The target was a toxin from Clostridia, possibly a single domain of it.

Target sequence: MAWICDEDEVKDFLRRLHSILKSGDEKTTLVIVKENRPGDKTSKFMRQYNITSRIIYEELLKLDITNYSYTDYDDNPRYNGETVWIFGQIFEDIEVYIKLKIRDGRRTVVCLSFHEAEYDLDYPYL

Starting nanobody (VHH), numbered sequentially along the chain: QVQLVESGGGSVQAGGSLRLSCAASGQTFSIYVMGWFRQAPGKEREGVAALLSRDGKTYYADSVKGRFTVSLDNAKNTVYLQMNSLKPEDTALYYCAAAVRMVSFRKLKERADYWGQGTQVTVSA

In silico complex, binder last:
């Protein structure tokens, strides 16, 4: 069940996110999850708009509290109980759905989704 | 509450230029996007240009790219539409719109929170 974290919790996540990303570059700090199948929305979106990992890295660095939408649990059974963070951003005049988590032990940001939002997102701190 | 007031409309011959202004007042710190729309007689209102206030990114309808420029004066909370190389097809009532939520240019028509009253632009051959 999705929930809204309080403002301080979101700011803490963003500080950790940016700290990790700034500690290296897109090749060392960012993992973009791509399903190995034709229907993968992130891969399709990246191909359609010529989006590289570097571009996603730069967009994630631009995220602030006003981009936050909601928090949820990862729906993958292997990661049950892990928290994922949903953000939105206007990119090339498209509302982009961004799903992220942090792997603390690896100091990496995992981008689980980066594709056009299928429904309008709410932004509690905008 | 936000109020939008357009100005700068008028008559000009084809090839000429006009600059429209949209002054925002009230709780303007909450504005995420400001945009320009136009409606010619017998046609649906269409998007012309928009500007995201935080980072200044701009978006344009294909019909005006290269001829129109949208810009923002943050000190005056005023967005401008510089219209160059005007054509008779640009004749329309021009409206300013604003949203206080994250809204793309393509969805701004349906999602705008505030609209101005409009200013007429007439381009004669």
């Amino acid at each position: 069940m999705a929930w809204i974290c309080d403002e301080d919790e979101v700011k803490d996540f963003l500080r950790r996110l940016h700290s990790i990303l700034k500690s290296g570059d897109e090749k060392t700090t960012l993992v973009i999850v791509k399903e190995n199948r034709p229907g993968d929305k992130t891969s399709k979106f990246m191909r359609q708009y010529n989006i590289t990992s570097r571009i996603i890295y730069e967009e994630l660095l631009k995220l602030d509290i006003t981009n936050y939408s909601y928090t949820d649990y990862d729906d993958n059974p292997r990661y049950n109980g892990e928290t994922v963070w949903i953000f939105g951003q206007i990119f090339e005049d498209i509302e982009v759905y961004i799903k992220l988590k942090i792997r603390d032990g690896r100091r990496t940001v995992v981008c689980l989704s980066f594709h056009e939002a299928e429904y309008d997102l709410d932004y509690p701190y905008l | 509450q936000v109020q939008l007031v357009e100005s700068g409309g008028g008559s000009v011959q084809a090839g000429g230029s006009l600059r429209l202004s949209c002054a925002a007042s009230g709780q303007t710190f909450s504005i995420y996007v400001m945009g320009w729309f136009r409606q010619a007689p017998g046609k649906e209102r269409e998007g012309v240009a928009a500007l995201l206030s935080r980072d200044g990114k701009t978006y344009y309808a294909d019909s005006v790219k290269g001829r129109f420029t949208v810009s923002l004066d943050n000190a005056k909370n005023t967005v401008y539409l510089q219209m160059n190389s005007l054509k008779p097809e640009d004749t329309a009532l021009y409206y300013c719109a604003a949203a206080v939520r994250m809204v793309s240019f393509r969805k701004l028509k349906e999602r705008a929170d505030y609209w101005g009253q409009g200013t007429q632009v007439t381009v004669s051959a």

All structures and effects on binding were predicted by computer rather than measured.

The first mutant carried Y32Q in CDR1 and ranked lower than the starting nanobody, which remained the baseline. The tyrosine had rested against target I90 and L126, and with glutamine the binder could not be placed reliably. Losing a broad ring beside two hydrophobic side chains may have been costly, at least in this sequence background.

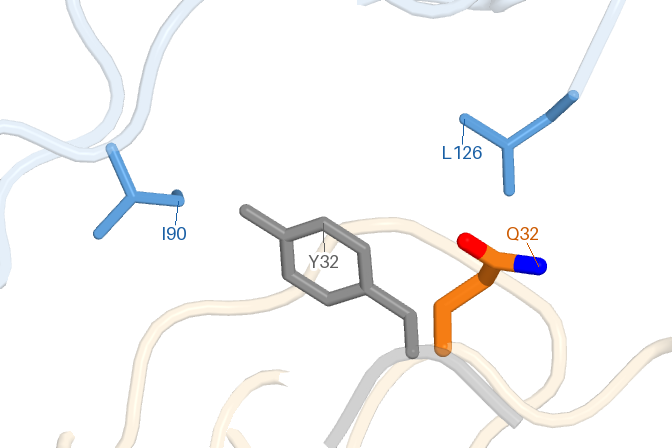
Y32Q beside target I90 and L126, with the old side chain in gray, the new one in orange and target residues in blue. In every panel, a dashed line is a polar contact in that particular model; the discussion ignores those that don't recur across predictions.

With R54K in CDR2, predicted binding was greatly improved. The arginine had touched and hydrogen-bonded to target T66. The lysine kept a hydrogen bond to T66, added one to target N67 and formed a salt bridge with target D64. Both side chains are positive, so the gain probably came from geometry, with lysine's compact amino group fitting among these polar partners better than arginine's flat guanidinium. R54K entered the baseline.

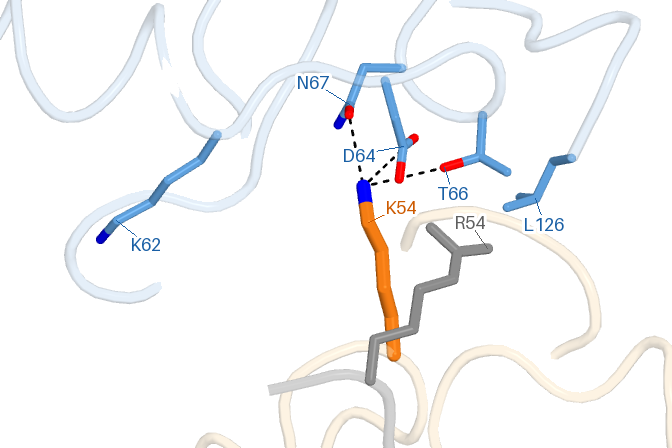
R54K with target D64, T66 and N67, along with K62 and L126.

Together, the CDR2 substitutions L52K and Y59D were predicted to destabilize the complex severely. In the baseline, L52 lay against target I90 and Y59 against target D93, but the mutant gave no dependable binding arrangement. A charge beside hydrophobic I90 and a carboxylate beside acidic D93 were both plausible liabilities, although their effects could not be separated. Neither was kept.

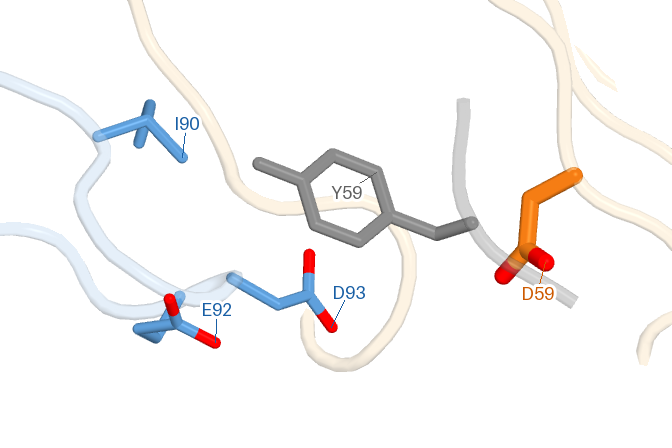
Y59D near target I90, E92 and D93.

A mutant combining Y32Q in CDR1 with V103T and T for S at position 104 (S104T) in CDR3 ranked higher and became the baseline. Where S104 had contacted only target D93, T104 also reached target I90 and I94, suggesting that threonine's extra methyl group found useful hydrophobic surface. T103 only grazed I90, as the valine had. Q32 kept contact with target L126 but lost I90, and binder M102 lost contact with target Q89. No single substitution could be credited, but Y32Q, unfavorable alone, was acceptable in this company.

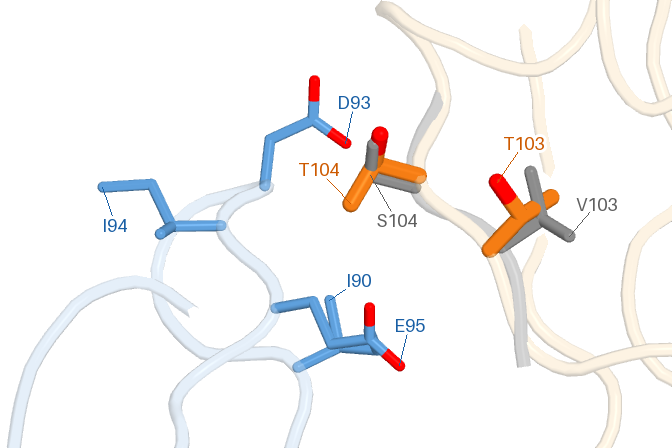
S104T and V103T beside target I90, D93, I94 and E95.

Pairing L52A with K57N in CDR2 reduced predicted binding, so the baseline stood. Alanine no longer reached target I90 as leucine had. Asparagine removed a positive charge from the vicinity of target K62 but made no lasting contact of its own. The lost hydrophobic contact may have outweighed any relief of repulsion, though the pair did not isolate either effect.

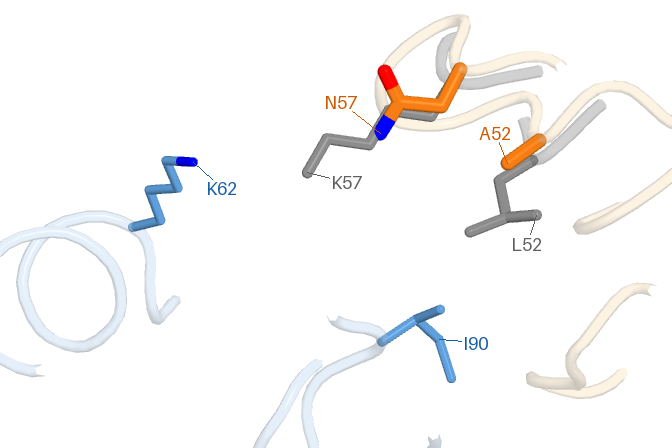
K57N and L52A with target K62 and I90.

M34V in CDR1 and V100G in CDR3 were jointly predicted to stabilize the complex, and both joined the baseline. Neither position consistently touched the target before or after. The difference appeared at binder R101, which gained a hydrogen bond to the backbone of target L121 and a salt bridge with target D122. Glycine permits backbone angles that valine disfavors and may have let its neighbor turn toward the target, although M34V could also have contributed.

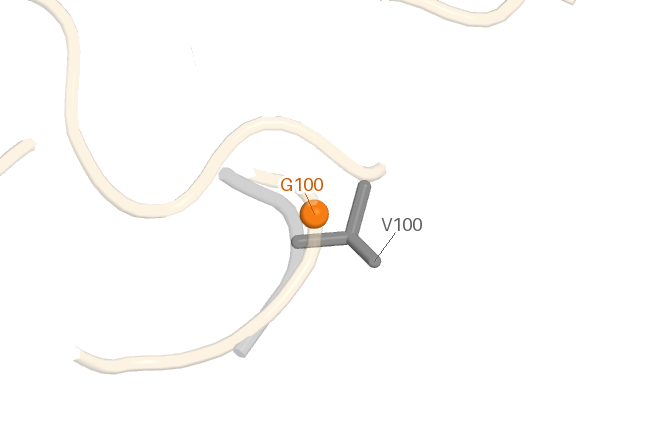
V100G, with no target residue close enough to be drawn.

K57S in CDR2 left predicted binding essentially unchanged and was not adopted. The lysine had sat near the like charge of target K62, whereas serine had no regular partner. The apparent repulsion therefore seemed to cost little, perhaps because flexible lysines can move apart. This also made L52A the likelier cause of the earlier loss with L52A and K57N.

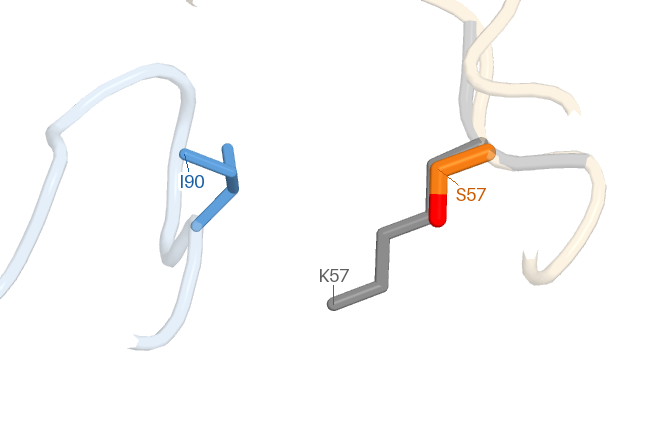
K57S shown with target I90.

The mutant bearing Y59G in CDR2 and R101W in CDR3 ranked far lower and was set aside. Glycine removed the ring that had leaned on target D93, while tryptophan removed the charged group that had engaged target D122 and the L121 backbone. No trustworthy model of the complex emerged. Either loss could have mattered, as could the bulk of an indole ring beside an acidic loop.

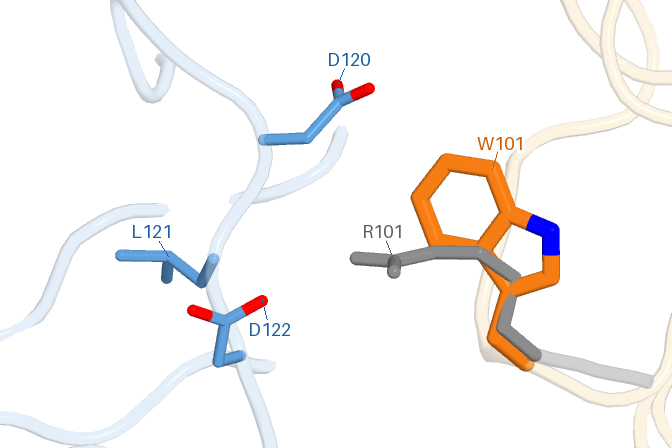
R101W beside target D120, L121 and D122.

K54G in CDR2 sharply reduced predicted binding, and the lysine was retained. Without a side chain, the position lost its salt bridge to target D64 and its hydrogen bonds to target T66 and N67, gaining nothing in return. Taken with R54K, this suggested that the site rewarded a positive group of a particular shape and reach.

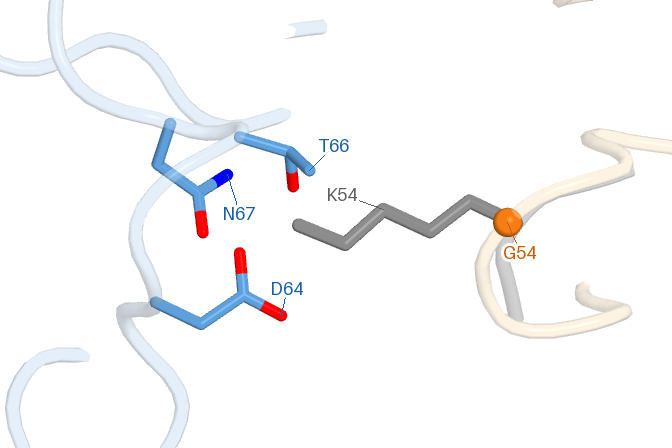
K54G with target D64, T66 and N67.

The CDR3 substitution R111I was predicted to destabilize the complex and was not carried forward. Arginine had formed a salt bridge with target D120, whereas isoleucine made no persistent contact. A shorter, nonpolar side chain has little to offer a carboxylate, so the missing ion pair was the likely cause.

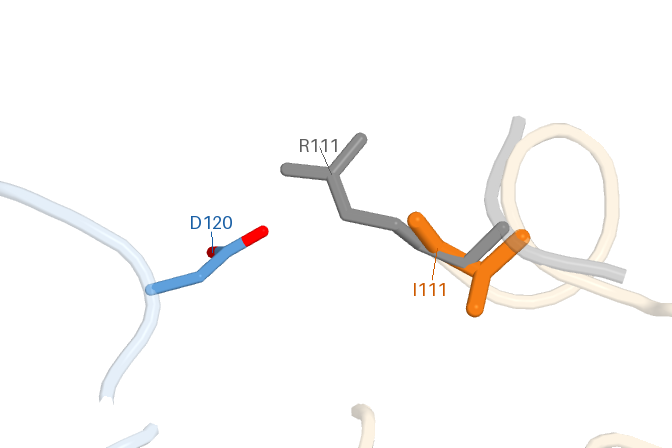
R111I near target D120.

With S53L in CDR2, the mutant ranked about level with the baseline, which was kept. Neither serine nor leucine engaged the target in a sustained way. Although it lay between the binder's contact residues L52 and K54, this position appeared to accept a larger, hydrophobic side chain without benefit or penalty.

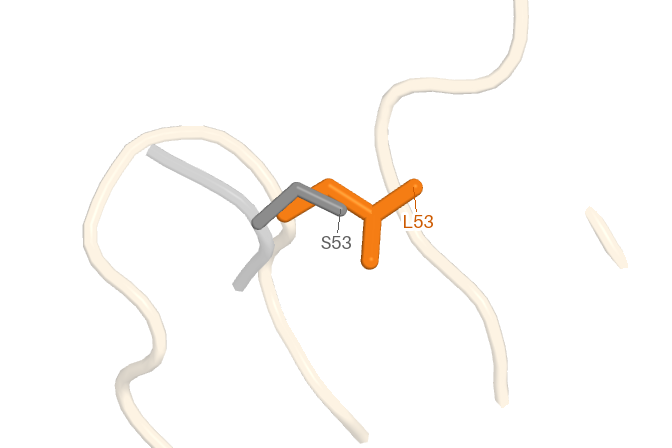
S53L, with no target residue near enough to appear.

Predicted binding fell steeply with T104D in CDR3, so threonine stayed. It had nestled against target I90, D93 and I94, and the aspartate mutant could not be positioned with confidence. A carboxylate here would probably be repelled by D93 and poorly hydrated beside the two isoleucines, making it a mismatch for both parts of the site.

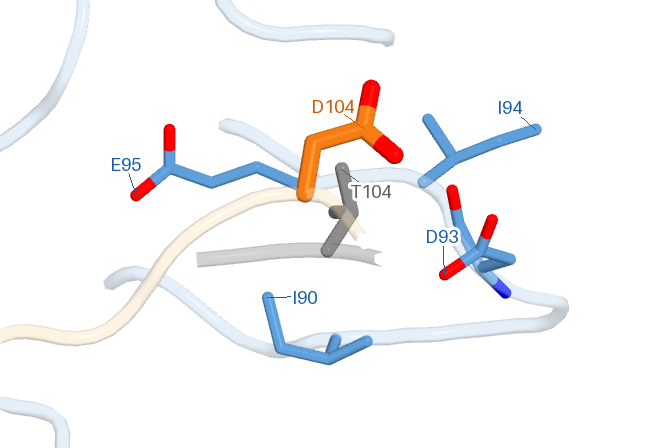
T104D laid onto the baseline pose, with target I90, D93, I94 and E95.

Combining S53L and K57S in CDR2 made no appreciable difference to predicted binding, and the baseline was unaltered. Position 53 again had no stable partner, and S57 again removed the charge near target K62 without adding a contact. Two substitutions that were neutral separately showed no sign of cooperating.

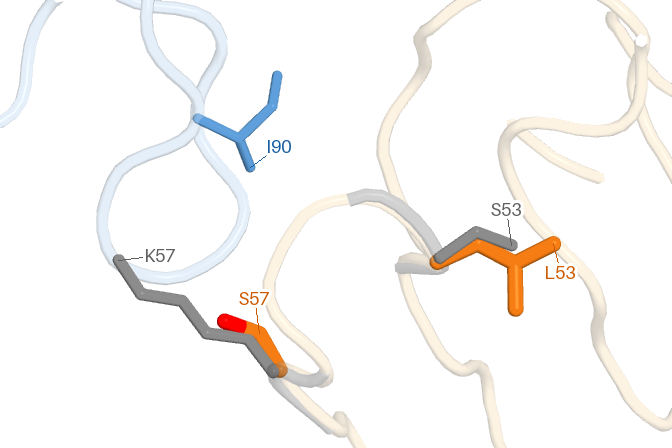
K57S and S53L shown with target I90.

R111N in CDR3 ranked lower, and arginine was preserved. Asparagine only brushed target D120 in place of the former salt bridge, and binder R101 also lost its links to the target's L121 backbone and D122. Since both a polar and a nonpolar replacement fell short, the position seemed to need arginine's charge, its length or both. R111 may also have helped hold CDR3 against this target loop.

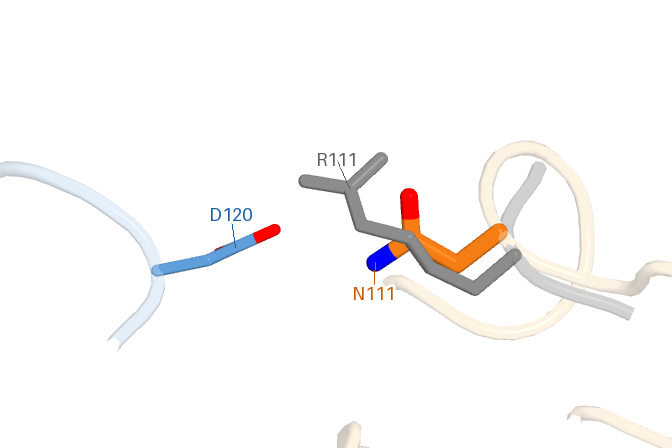
R111N near target D120.

A mutant with V33A in CDR1, K54R in CDR2 and T104S in CDR3 was predicted to destabilize the complex greatly and was discarded. Its placement on the target was uncertain. The two reversions withdrew the lysine that had engaged target D64, T66 and N67 and the threonine that had reached target I90 and I94. V33 had made no regular contact, so the contacts could not explain any effect of alanine there. K54R was a reasonable suspect, given the earlier gain from R54K, but its share was not isolated.

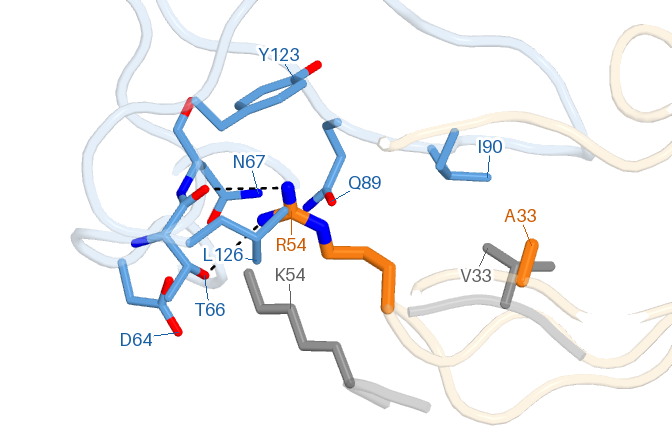
K54R and V33A with target residues including D64, T66, N67 and I90.

The best design overall carried Y32Q, M34V, R54K, V100G, V103T and S104T. It ranked far higher than the starting nanobody, and its interface was predicted with confidence.

Final sequence: QVQLVESGGGSVQAGGSLRLSCAASGQTFSIQVVGWFRQAPGKEREGVAALLSKDGKTYYADSVKGRFTVSLDNAKNTVYLQMNSLKPEDTALYYCAAAGRMTTFRKLKERADYWGQGTQVTVSA

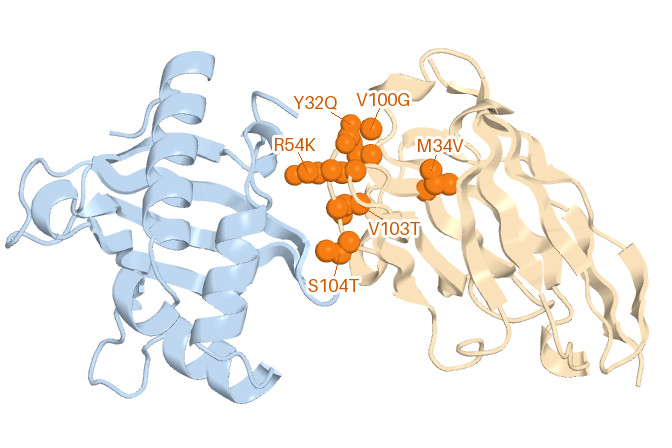
The whole final complex, with the target in pale blue, the binder in pale orange and side chains that differ from the start as orange spheres.

Against this target, the predictions favored well-placed positive charges together with a small hydrophobic contact area. The clearest preference was for lysine at binder position 54, meeting target D64, T66 and N67. Arginine was favored at 111, opposite target D120, and apparently at 101, opposite target L121 and D122, where the contacts appeared with binder V34 and G100. Around target I90, D93 and I94, the preferred binder offered leucine at 52, tyrosine at 59 and a small, uncharged threonine at 104, although much of that evidence came from combined substitutions.

Other modelled contacts were never tested by substitution. Binder M102 lay against target I90, Y123 and L126, binder F105 and R106 made backbone hydrogen bonds to target D93, and R106 paired with target E116. Binder positions 53 and 57 tolerated the changes tried singly, while glutamine at 32 depended on its background. The predictions argued against removing the side chain at 54, neutralizing 111, trimming or charging the side chains that covered target I90, and placing an acidic residue beside target D93.